A phenylalanine stood out on one helix of the target, offering a broad aromatic ring in a site otherwise rich in charged side chains. The target was a RelE/ParE family toxin from a type II toxin-antitoxin system of Myroides, and its partner was a helical minibinder of 94 residues. All structures and outcomes here came from prediction, not measurement, and real binding may differ.

Target sequence: MNYTKNMTYNIVILPSAIHDLDAIFEYYFLISKRILNSFKKEFDKTLKVLKSNPFFQIRYNDIRAISIKKFPYVIFFRVDPYKQMIHIVAVFNTSQNSDKYPV

Starting binder: EPITFDEFLSLMERELGAMSSSDPKTLLRIFRLLRRRYLNYKYNDAPNPDDEDAARRAEEAYDEILDELFEIKKEVRRERRRRRRRRRRRRRRA

A model of the two together, with the target as the first chain:
């Protein structure tokens, strides 16, 4: 199997972000499996964007942010350019108070 | 560290086995554990993302787990209703 590694970053979703995703999956599963699948698709698309270009504007404490299309969520992440790693730290609802954003 | 698909299935089967002996509090813990194992497998532990068959099989395994969780919730609700009916009948005395 051959895959392209040019200008790509590896993603690790930290336990805090797994916790956020767990809550989001439970929420959308209770509403509609179809909507849950749409969220999964948009989340995966957003990760693909990050893997090719993660250098979005820093918001605070070296944390960057990218919005998920069609859904009211923002992914917060850090970039380690030396190891070519992206650490997903949180997935937050955009209607939340900014005081609840991750450190 | 990535895990193989067979290792993922083994972990899921072990947690499902534990559900058969469980009270409601333990069932909620197991629900979250199974979902977290799936999320970690899909995004952190799964092998090469170019392997579309492995990704499809993981999604199918998760869907099966969701269906099992839903069926267990239904059985817990049926059992609570049966226990309430039995208590009402036992309190009546002839």
């Amino acid at each position: 199997m051959n895959y392209t590694k040019n200008m790509t970053y590896n993603i690790v979703i930290l336990p805090s972000a797994i916790h956020d995703l767990d809550a989001i999956f439970e929420y959308y599963f209770l509403i509609s499996k179809r909507i849950l699948n749409s969220f999964k698709k948009e989340f995966d698309k957003t990760l693909k964007v990050l893997k090719s270009n993660p250098f979005f504007q820093i918001r605070y404490n070296d944390i960057r942010a990218i919005s998920i299309k069609k859904f009211p969520y923002v992914i917060f992440f850090r970039v380690d350019p030396y190891k070519q790693m992206i650490h997903i730290v949180a997935v937050f609802n955009t209607s939340q108070n900014s005081d609840k954003y991750p450190v | 560290e990535p895990i193989t698909f067979d290792e993922f299935l083994s972990l899921m089967e072990r947690e499902l086995g534990a559900m058969s002996s469980s009270d409601p509090k333990t069932l909620l813990r197991i629900f979250r554990l199974l979902r977290r194992r799936y999320l970690n497998y899909k995004y952190n532990d799964a092998p090469n993302p170019d392997d579309e068959d492995a990704a499809r099989r993981a999604e199918e395994a998760y869907d099966e787990i969701l269906d099992e969780l839903f069926e267990i919730k239904k059985e817990v609700r049926r059992e609570r209703r049966r226990r309430r009916r039995r208590r009402r009948r036992r309190r009546r005395r002839a």

That ring was Phe29, and the binder's Leu66 initially rested against it. On the binder's second helix, Arg35 and Arg36 paired with the target's Asp22, Lys42 paired with its Asp44, and Leu39 and Tyr43 covered hydrophobic side chains. Each trial was compared with the baseline, the best design up to that point.

Following S10A/R35V in trial 1, the binder was predicted to bind far more strongly. Its Arg35 had formed salt bridges with the target's Asp22 and Glu26, whereas valine simply packed against the target's Phe25. The binder's Leu27, Leu28 and Phe31 now met the target's Phe29, Glu26 and Phe25, respectively, although Arg36 lost its hydrogen bond to the target's His19. A compact hydrophobic side chain may have let the second helix settle better. Binder position 10 made no lasting contact, but was not tested separately. Both substitutions entered the baseline.

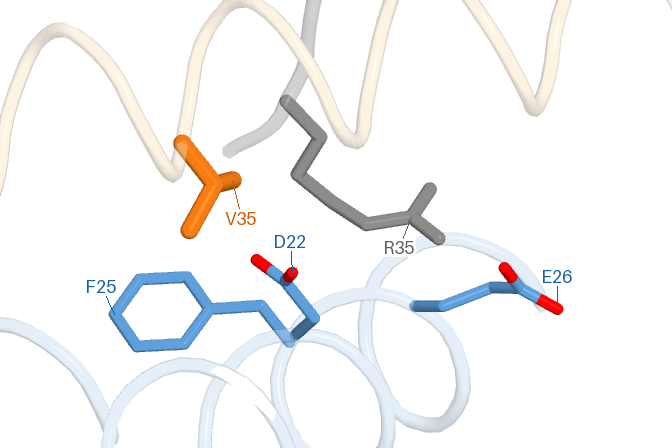
R35V beside the target's Asp22, Phe25 and Glu26, with the old side chain in gray, the new one in orange and target residues in blue. These views use one predicted model apiece and draw its polar contacts as dashes; the description keeps to bonds found in a majority of the models.

As a result of Y62F/L69A/A94R in trial 2, predicted affinity increased. Without its hydroxyl, the ring at binder position 62 only grazed the target's Lys40, while the binder's Asp63 gained a salt bridge to that lysine. Ala69 still met the target's Phe29, as leucine had, and position 94 stayed clear. The binder's Glu59 also no longer lay close to the target's like-charged Asp44. Better charge pairing may explain the gain, and all three substitutions were kept.

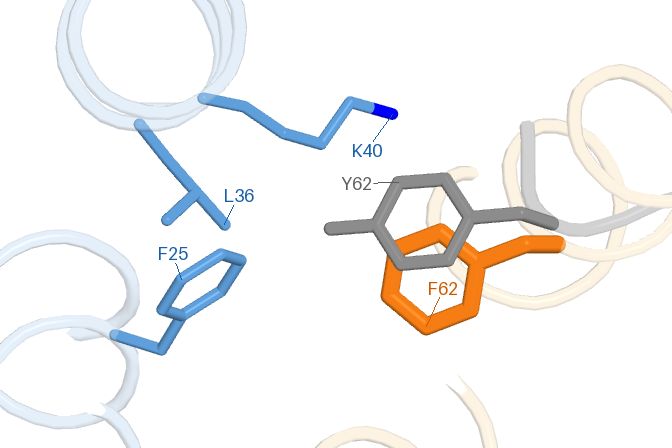
Y62F with the target's Phe25, Leu36 and Lys40.

Swapping in P47M/K73A in trial 3 gave a weaker predicted binder. The binder's Lys73 had lain against the target's Phe29 and hydrogen-bonded to its backbone, while alanine scarcely reached it. That loss was the likelier cause, although replacing the binder's Pro47 could have altered its loop even without a target contact. The baseline stood.

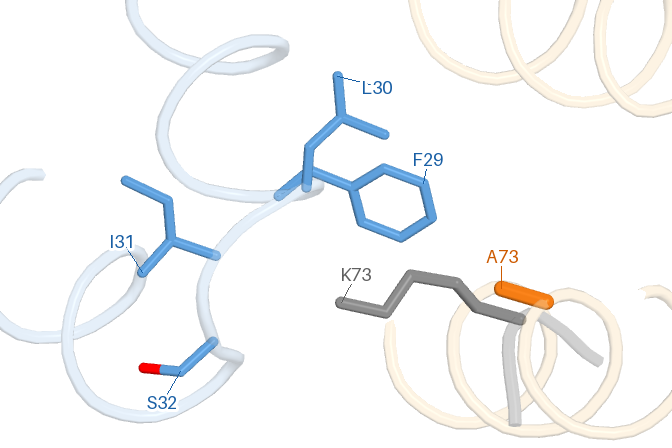
K73A with the target's Phe29, Leu30, Ile31 and Ser32.

Trial 4 examined R36A/A69V, which left predicted binding about the same. The binder's Arg36 gave up packing on the target's Ile18 and a salt bridge to its Asp22. Val69 kept the contact with the target's Phe29, and Lys73 additionally reached the target's Leu30. Either the arginine contributed little or the changes offset each other. Neither substitution was kept.

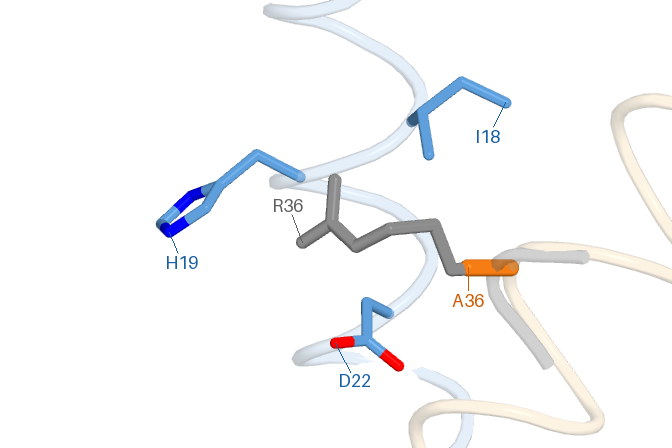
R36A with the target's Ile18, His19 and Asp22.

Following L39I/E59R in trial 5, the binder was expected to bind far more weakly. Its Leu39 had spanned the target's Ile18, Leu21 and Phe25, but isoleucine, which branches nearer the backbone, reached only Leu21. Arginine at binder position 59 lost glutamate's salt bridge to the target's Lys40 and may have been repelled by it. The binder shifted, with its Leu27 and Leu28 leaving the target's Phe29, and the pair was discarded.

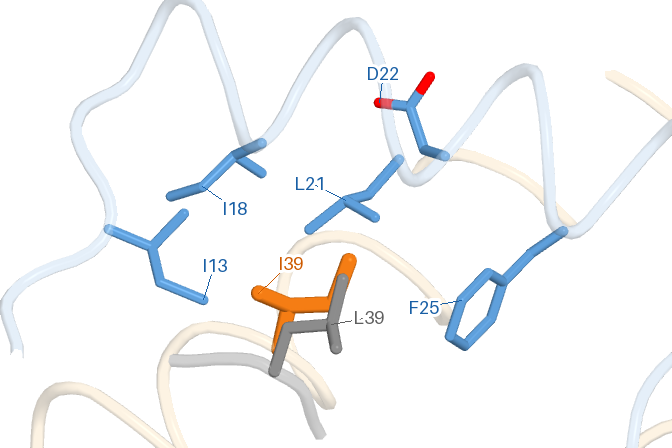
L39I with the target's Ile13, Ile18, Leu21, Asp22 and Phe25.

With E59M/R88G in trial 6, computed affinity rose. The binder's Met59 traded glutamate's salt bridge for packing against the target's Lys40, Lys41 and Asp44. A flexible, neutral side chain can lie along the carbon stems of lysines without repelling a nearby aspartate, which plausibly suited this patch of mixed charge. Binder position 88 had no lasting contact, though an indirect effect remained possible. Both substitutions joined the baseline.

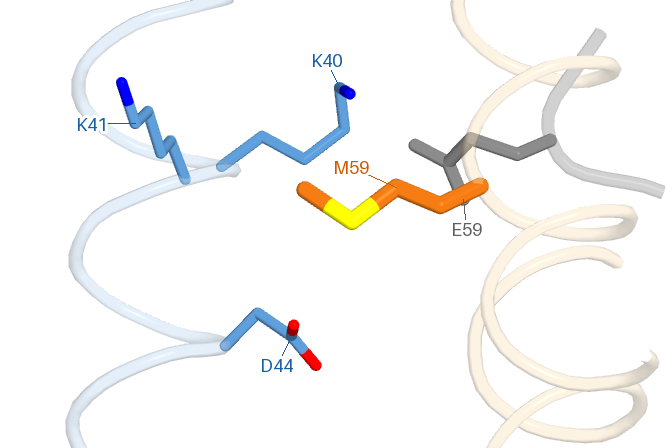
E59M with the target's Lys40, Lys41 and Asp44.

Swapping in N40R/A54E/M59R in trial 7 produced a much weaker predicted binder. Binder position 40 still only brushed the target's Ile18, and position 54 stayed away, but Arg59 kept none of methionine's packing. The binder moved, losing its leucine contacts with the target's Phe29 and the salt bridge from its Lys42. Positive charge near the target's lysines was again a suspect, and the baseline was retained.

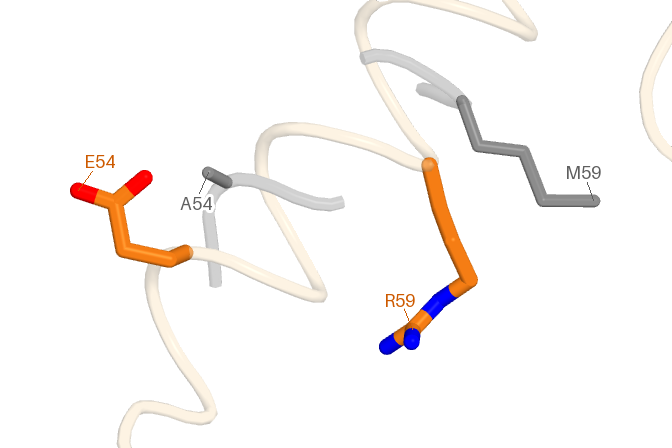
M59R and A54E, with the old binder laid onto the new pose and no target residue near enough to draw.

Trial 8 examined K42I/M59R, which greatly diminished predicted binding. Isoleucine at binder position 42 could not replace lysine's salt bridge to the target's Asp44, and Arg59 again found no steady partner. Both ways of engaging that aspartate were thus lost together. The pair was dropped.

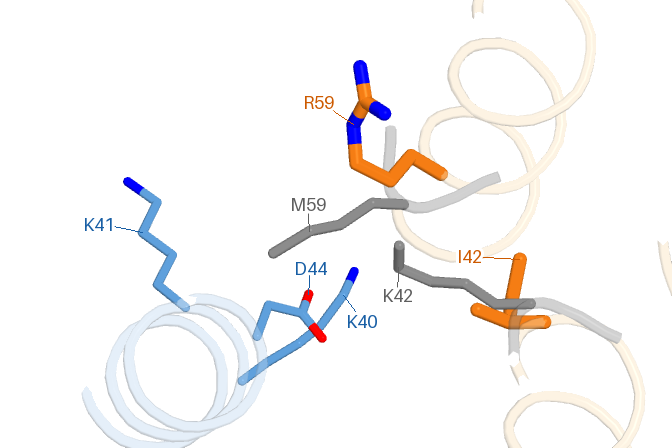
M59R and K42I with the target's Lys40, Lys41 and Asp44.

Following F62I/L66W in trial 9, modelled binding was far weaker. In the baseline, the binder's Phe62 touched the target's Phe25 and Lys40, and its Leu66 touched the target's Leu36 and Lys40. Neither replacement held any contact, the binder shifted, and its Asp63 lost its salt bridge. Isoleucine may have been too short or tryptophan too bulky, since hydrophobic character alone does not ensure a fit. The baseline remained.

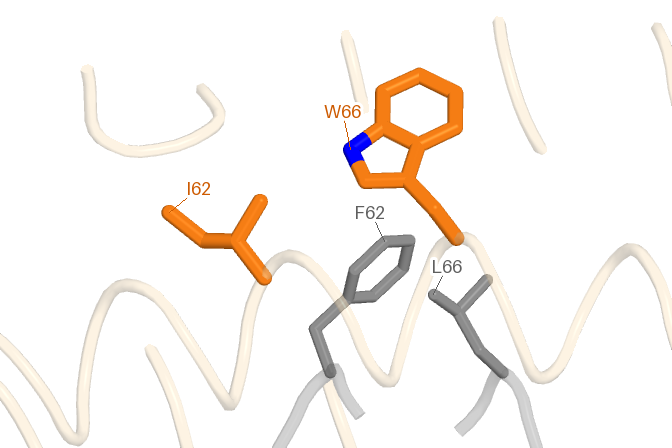
L66W and F62I, with the old binder overlaid on the new pose and no target residue close enough to show.

As a result of M19V/F70A/K73V in trial 10, predicted affinity fell sharply. The binder's Phe70 had covered the target's Phe29, Ser32, Lys33 and Leu36, and alanine reached none of them. Valine at binder position 73 lost lysine's hold on Phe29, and Val19 lost methionine's faint touch there. Stripping so much from around one ring probably caused the accompanying shift in pose. None was carried forward.

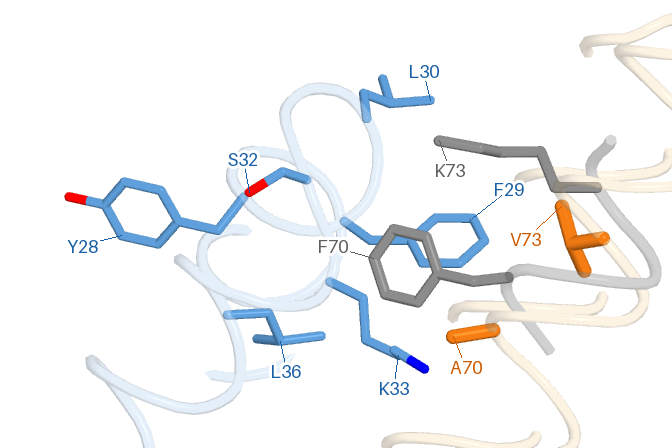
F70A and K73V with the target's Tyr28, Phe29, Leu30, Ser32, Lys33 and Leu36.

Swapping in L28Y/F70M in trial 11 left a far weaker binder by prediction. The binder's Leu28 had touched the target's Glu26, Phe29 and Leu30, whereas tyrosine met only Leu30. Its Met70 retained the target's Phe29 and Lys33 but not Ser32 or Leu36, suggesting that a slender chain could not cover what a flat ring had. Both were set aside.

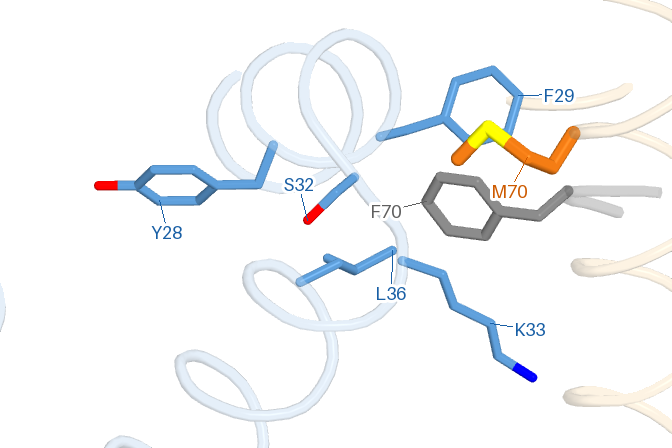
F70M with the target's Tyr28, Phe29, Ser32, Lys33 and Leu36.

Trial 12 examined F31S/F70S, and expected binding was greatly reduced. The binder's Phe31 had packed against the target's Phe25, Glu26 and Phe29. Serine there offered only a hydrogen bond to Glu26, the binder's Ser70 made no lasting contact, and the pose changed. A small polar contact apparently could not repay the loss of two buried rings. The baseline was unchanged.

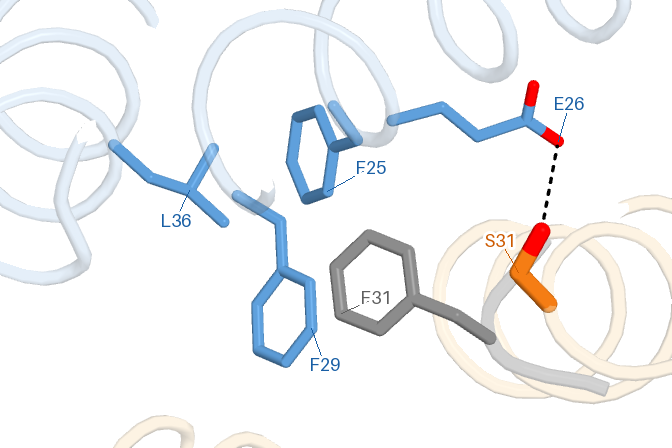
F31S with the target's Phe25, Glu26, Phe29 and Leu36.

Following N44Y/F70M in trial 13, the binder was predicted to bind far more weakly. Its Asn44 had packed on the target's Val12 and Ile13 and hydrogen-bonded to the backbone of Ile13, on a strand across the site from the binder's Phe70. Disturbing both ends may have been too much, but the variant could not be placed reliably, so its contacts offered no explanation. It was discarded.

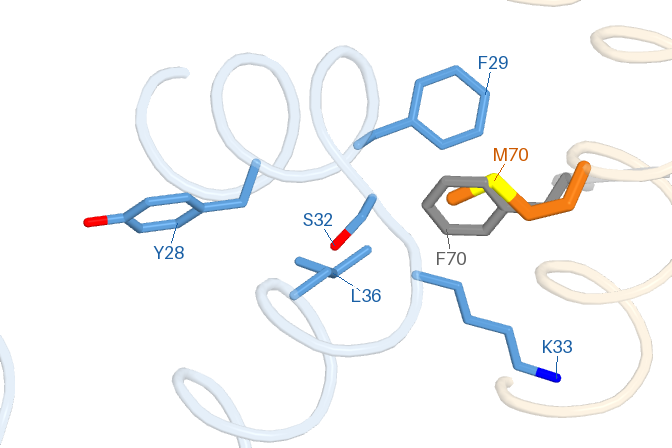
F70M with the target's Tyr28, Phe29, Ser32, Lys33 and Leu36.

With Y38A/L39I/Y41M in trial 14, computed affinity dropped steeply. Alanine at binder position 38 lost tyrosine's packing on the target's Lys40, Ile39 kept the target's Leu21 but lost Ile18, and position 41 stayed out of contact. The binder's Lys42 also came close to the target's Lys40, so repulsion may have compounded the thinner packing. The baseline was kept.

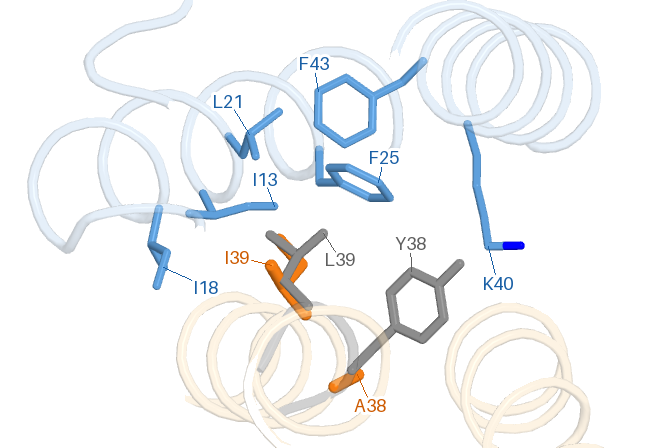
L39I and Y38A with the target's Ile13, Ile18, Leu21, Phe25, Lys40 and Phe43.

Swapping in D63S/L66M in trial 15 made the binder much weaker in the model. Its Ser63 lacked aspartate's charge for pairing with the target's Lys40, and its Met66 lost leucine's packing on that lysine and the target's Leu36. The binder shifted and its Phe70 left the target's Phe29, suggesting that these positions helped seat the third helix. Neither substitution was adopted.

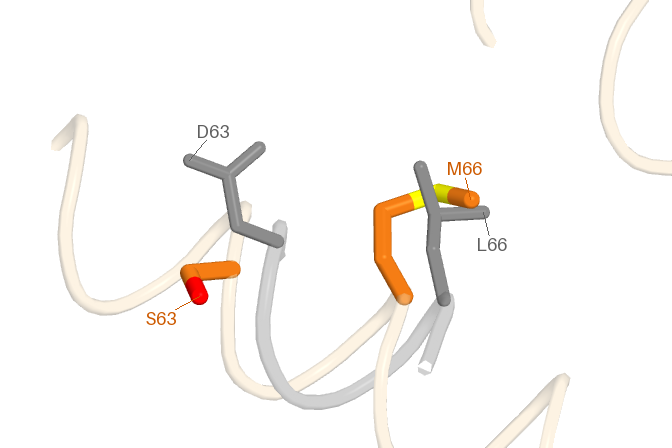
L66M and D63S, with the old binder placed on the new pose and no target residue within drawing range.

Trial 16 examined R32L/A69Y, which weakened predicted binding greatly. The binder's Arg32 had formed salt bridges with the target's Asp22 and Glu26, while leucine merely packed on Glu26. Its Tyr69 still touched the target's Phe29, but its Lys73 no longer did. Lost charge pairing, crowding by tyrosine, or both could have been responsible. The baseline stayed.

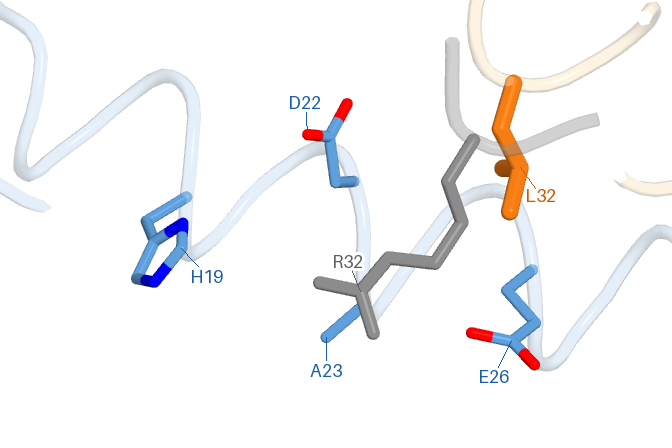
R32L with the target's His19, Asp22, Ala23 and Glu26.

Following F31N/K73I in trial 17, expected binding was far weaker. The binder's Asn31 kept the target's Phe29 but lost Phe25 and Glu26. Its Ile73 also packed on Phe29, yet had no side-chain donor for the backbone hydrogen bond. Merely touching that ring was apparently not enough, and the pair was dropped.

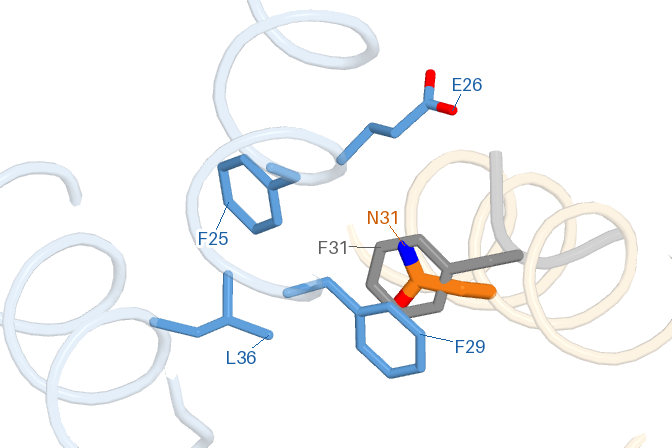
F31N with the target's Phe25, Glu26, Phe29 and Leu36.

As a result of Y38G/A46P/E68K in trial 18, predicted affinity decreased. Glycine at binder position 38 removed the ring that had lain against the target's Lys40, and may also have loosened the helix. The binder's Leu66 lost the target's Leu36, while positions 46 and 68 made no steady contact before or after. The baseline stood.

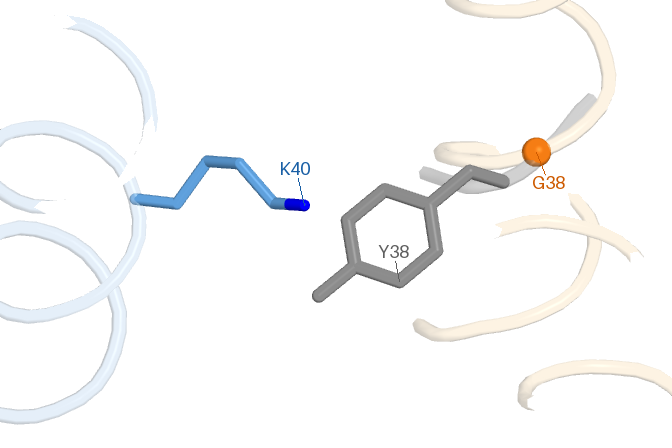
Y38G with the target's Lys40.

The best design overall came from trial 6 and carried S10A/R35V/E59M/Y62F/L69A/R88G/A94R. It had a confidently modelled interface and was predicted to bind far more strongly than the starting binder.

Final binder: EPITFDEFLALMERELGAMSSSDPKTLLRIFRLLVRRYLNYKYNDAPNPDDEDAARRAMEAFDEILDEAFEIKKEVRRERRRRRRRRGRRRRRR

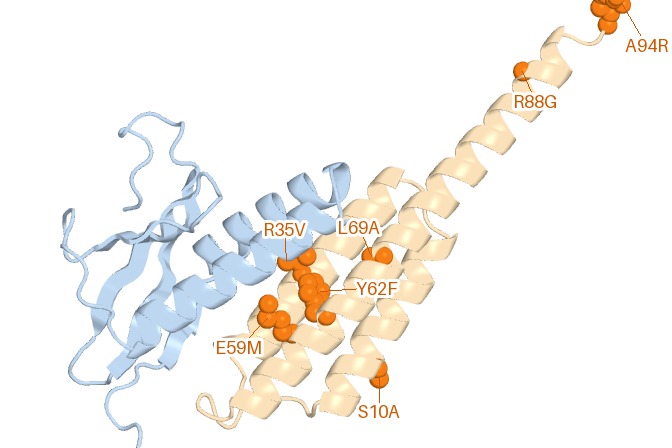
The whole final complex, with the target in pale blue, the binder in pale orange and side chains that differ from the start as orange spheres.

Because substitutions always came in groups, the lessons for single positions remained inferences. The predictions favored a hydrophobic enclosure around the target's Phe25 and Phe29, built from the binder's Leu27, Leu28, Phe31, a compact Val35 and Phe70, with Lys73 reaching the backbone of Phe29. Around the target's Lys40, they favored rings at binder positions 38 and 62, leucine at 66, aspartate at 63 and neutral methionine at 59. The binder's Leu39, Tyr43 and Asn44 covered the far side, around the target's Ile13, Ile18 and Leu21.

Charge was favored selectively, with the binder's Arg32 facing the target's Asp22 and Glu26 and its Lys42 facing the target's Asp44, while salt bridges from binder positions 35, 36 and 59 appeared dispensable. The predictions argued against arginine at binder position 59, isoleucine at 39, any loss of the rings at 31, 38 or 70, and replacements at 73 that gave up the backbone hydrogen bond.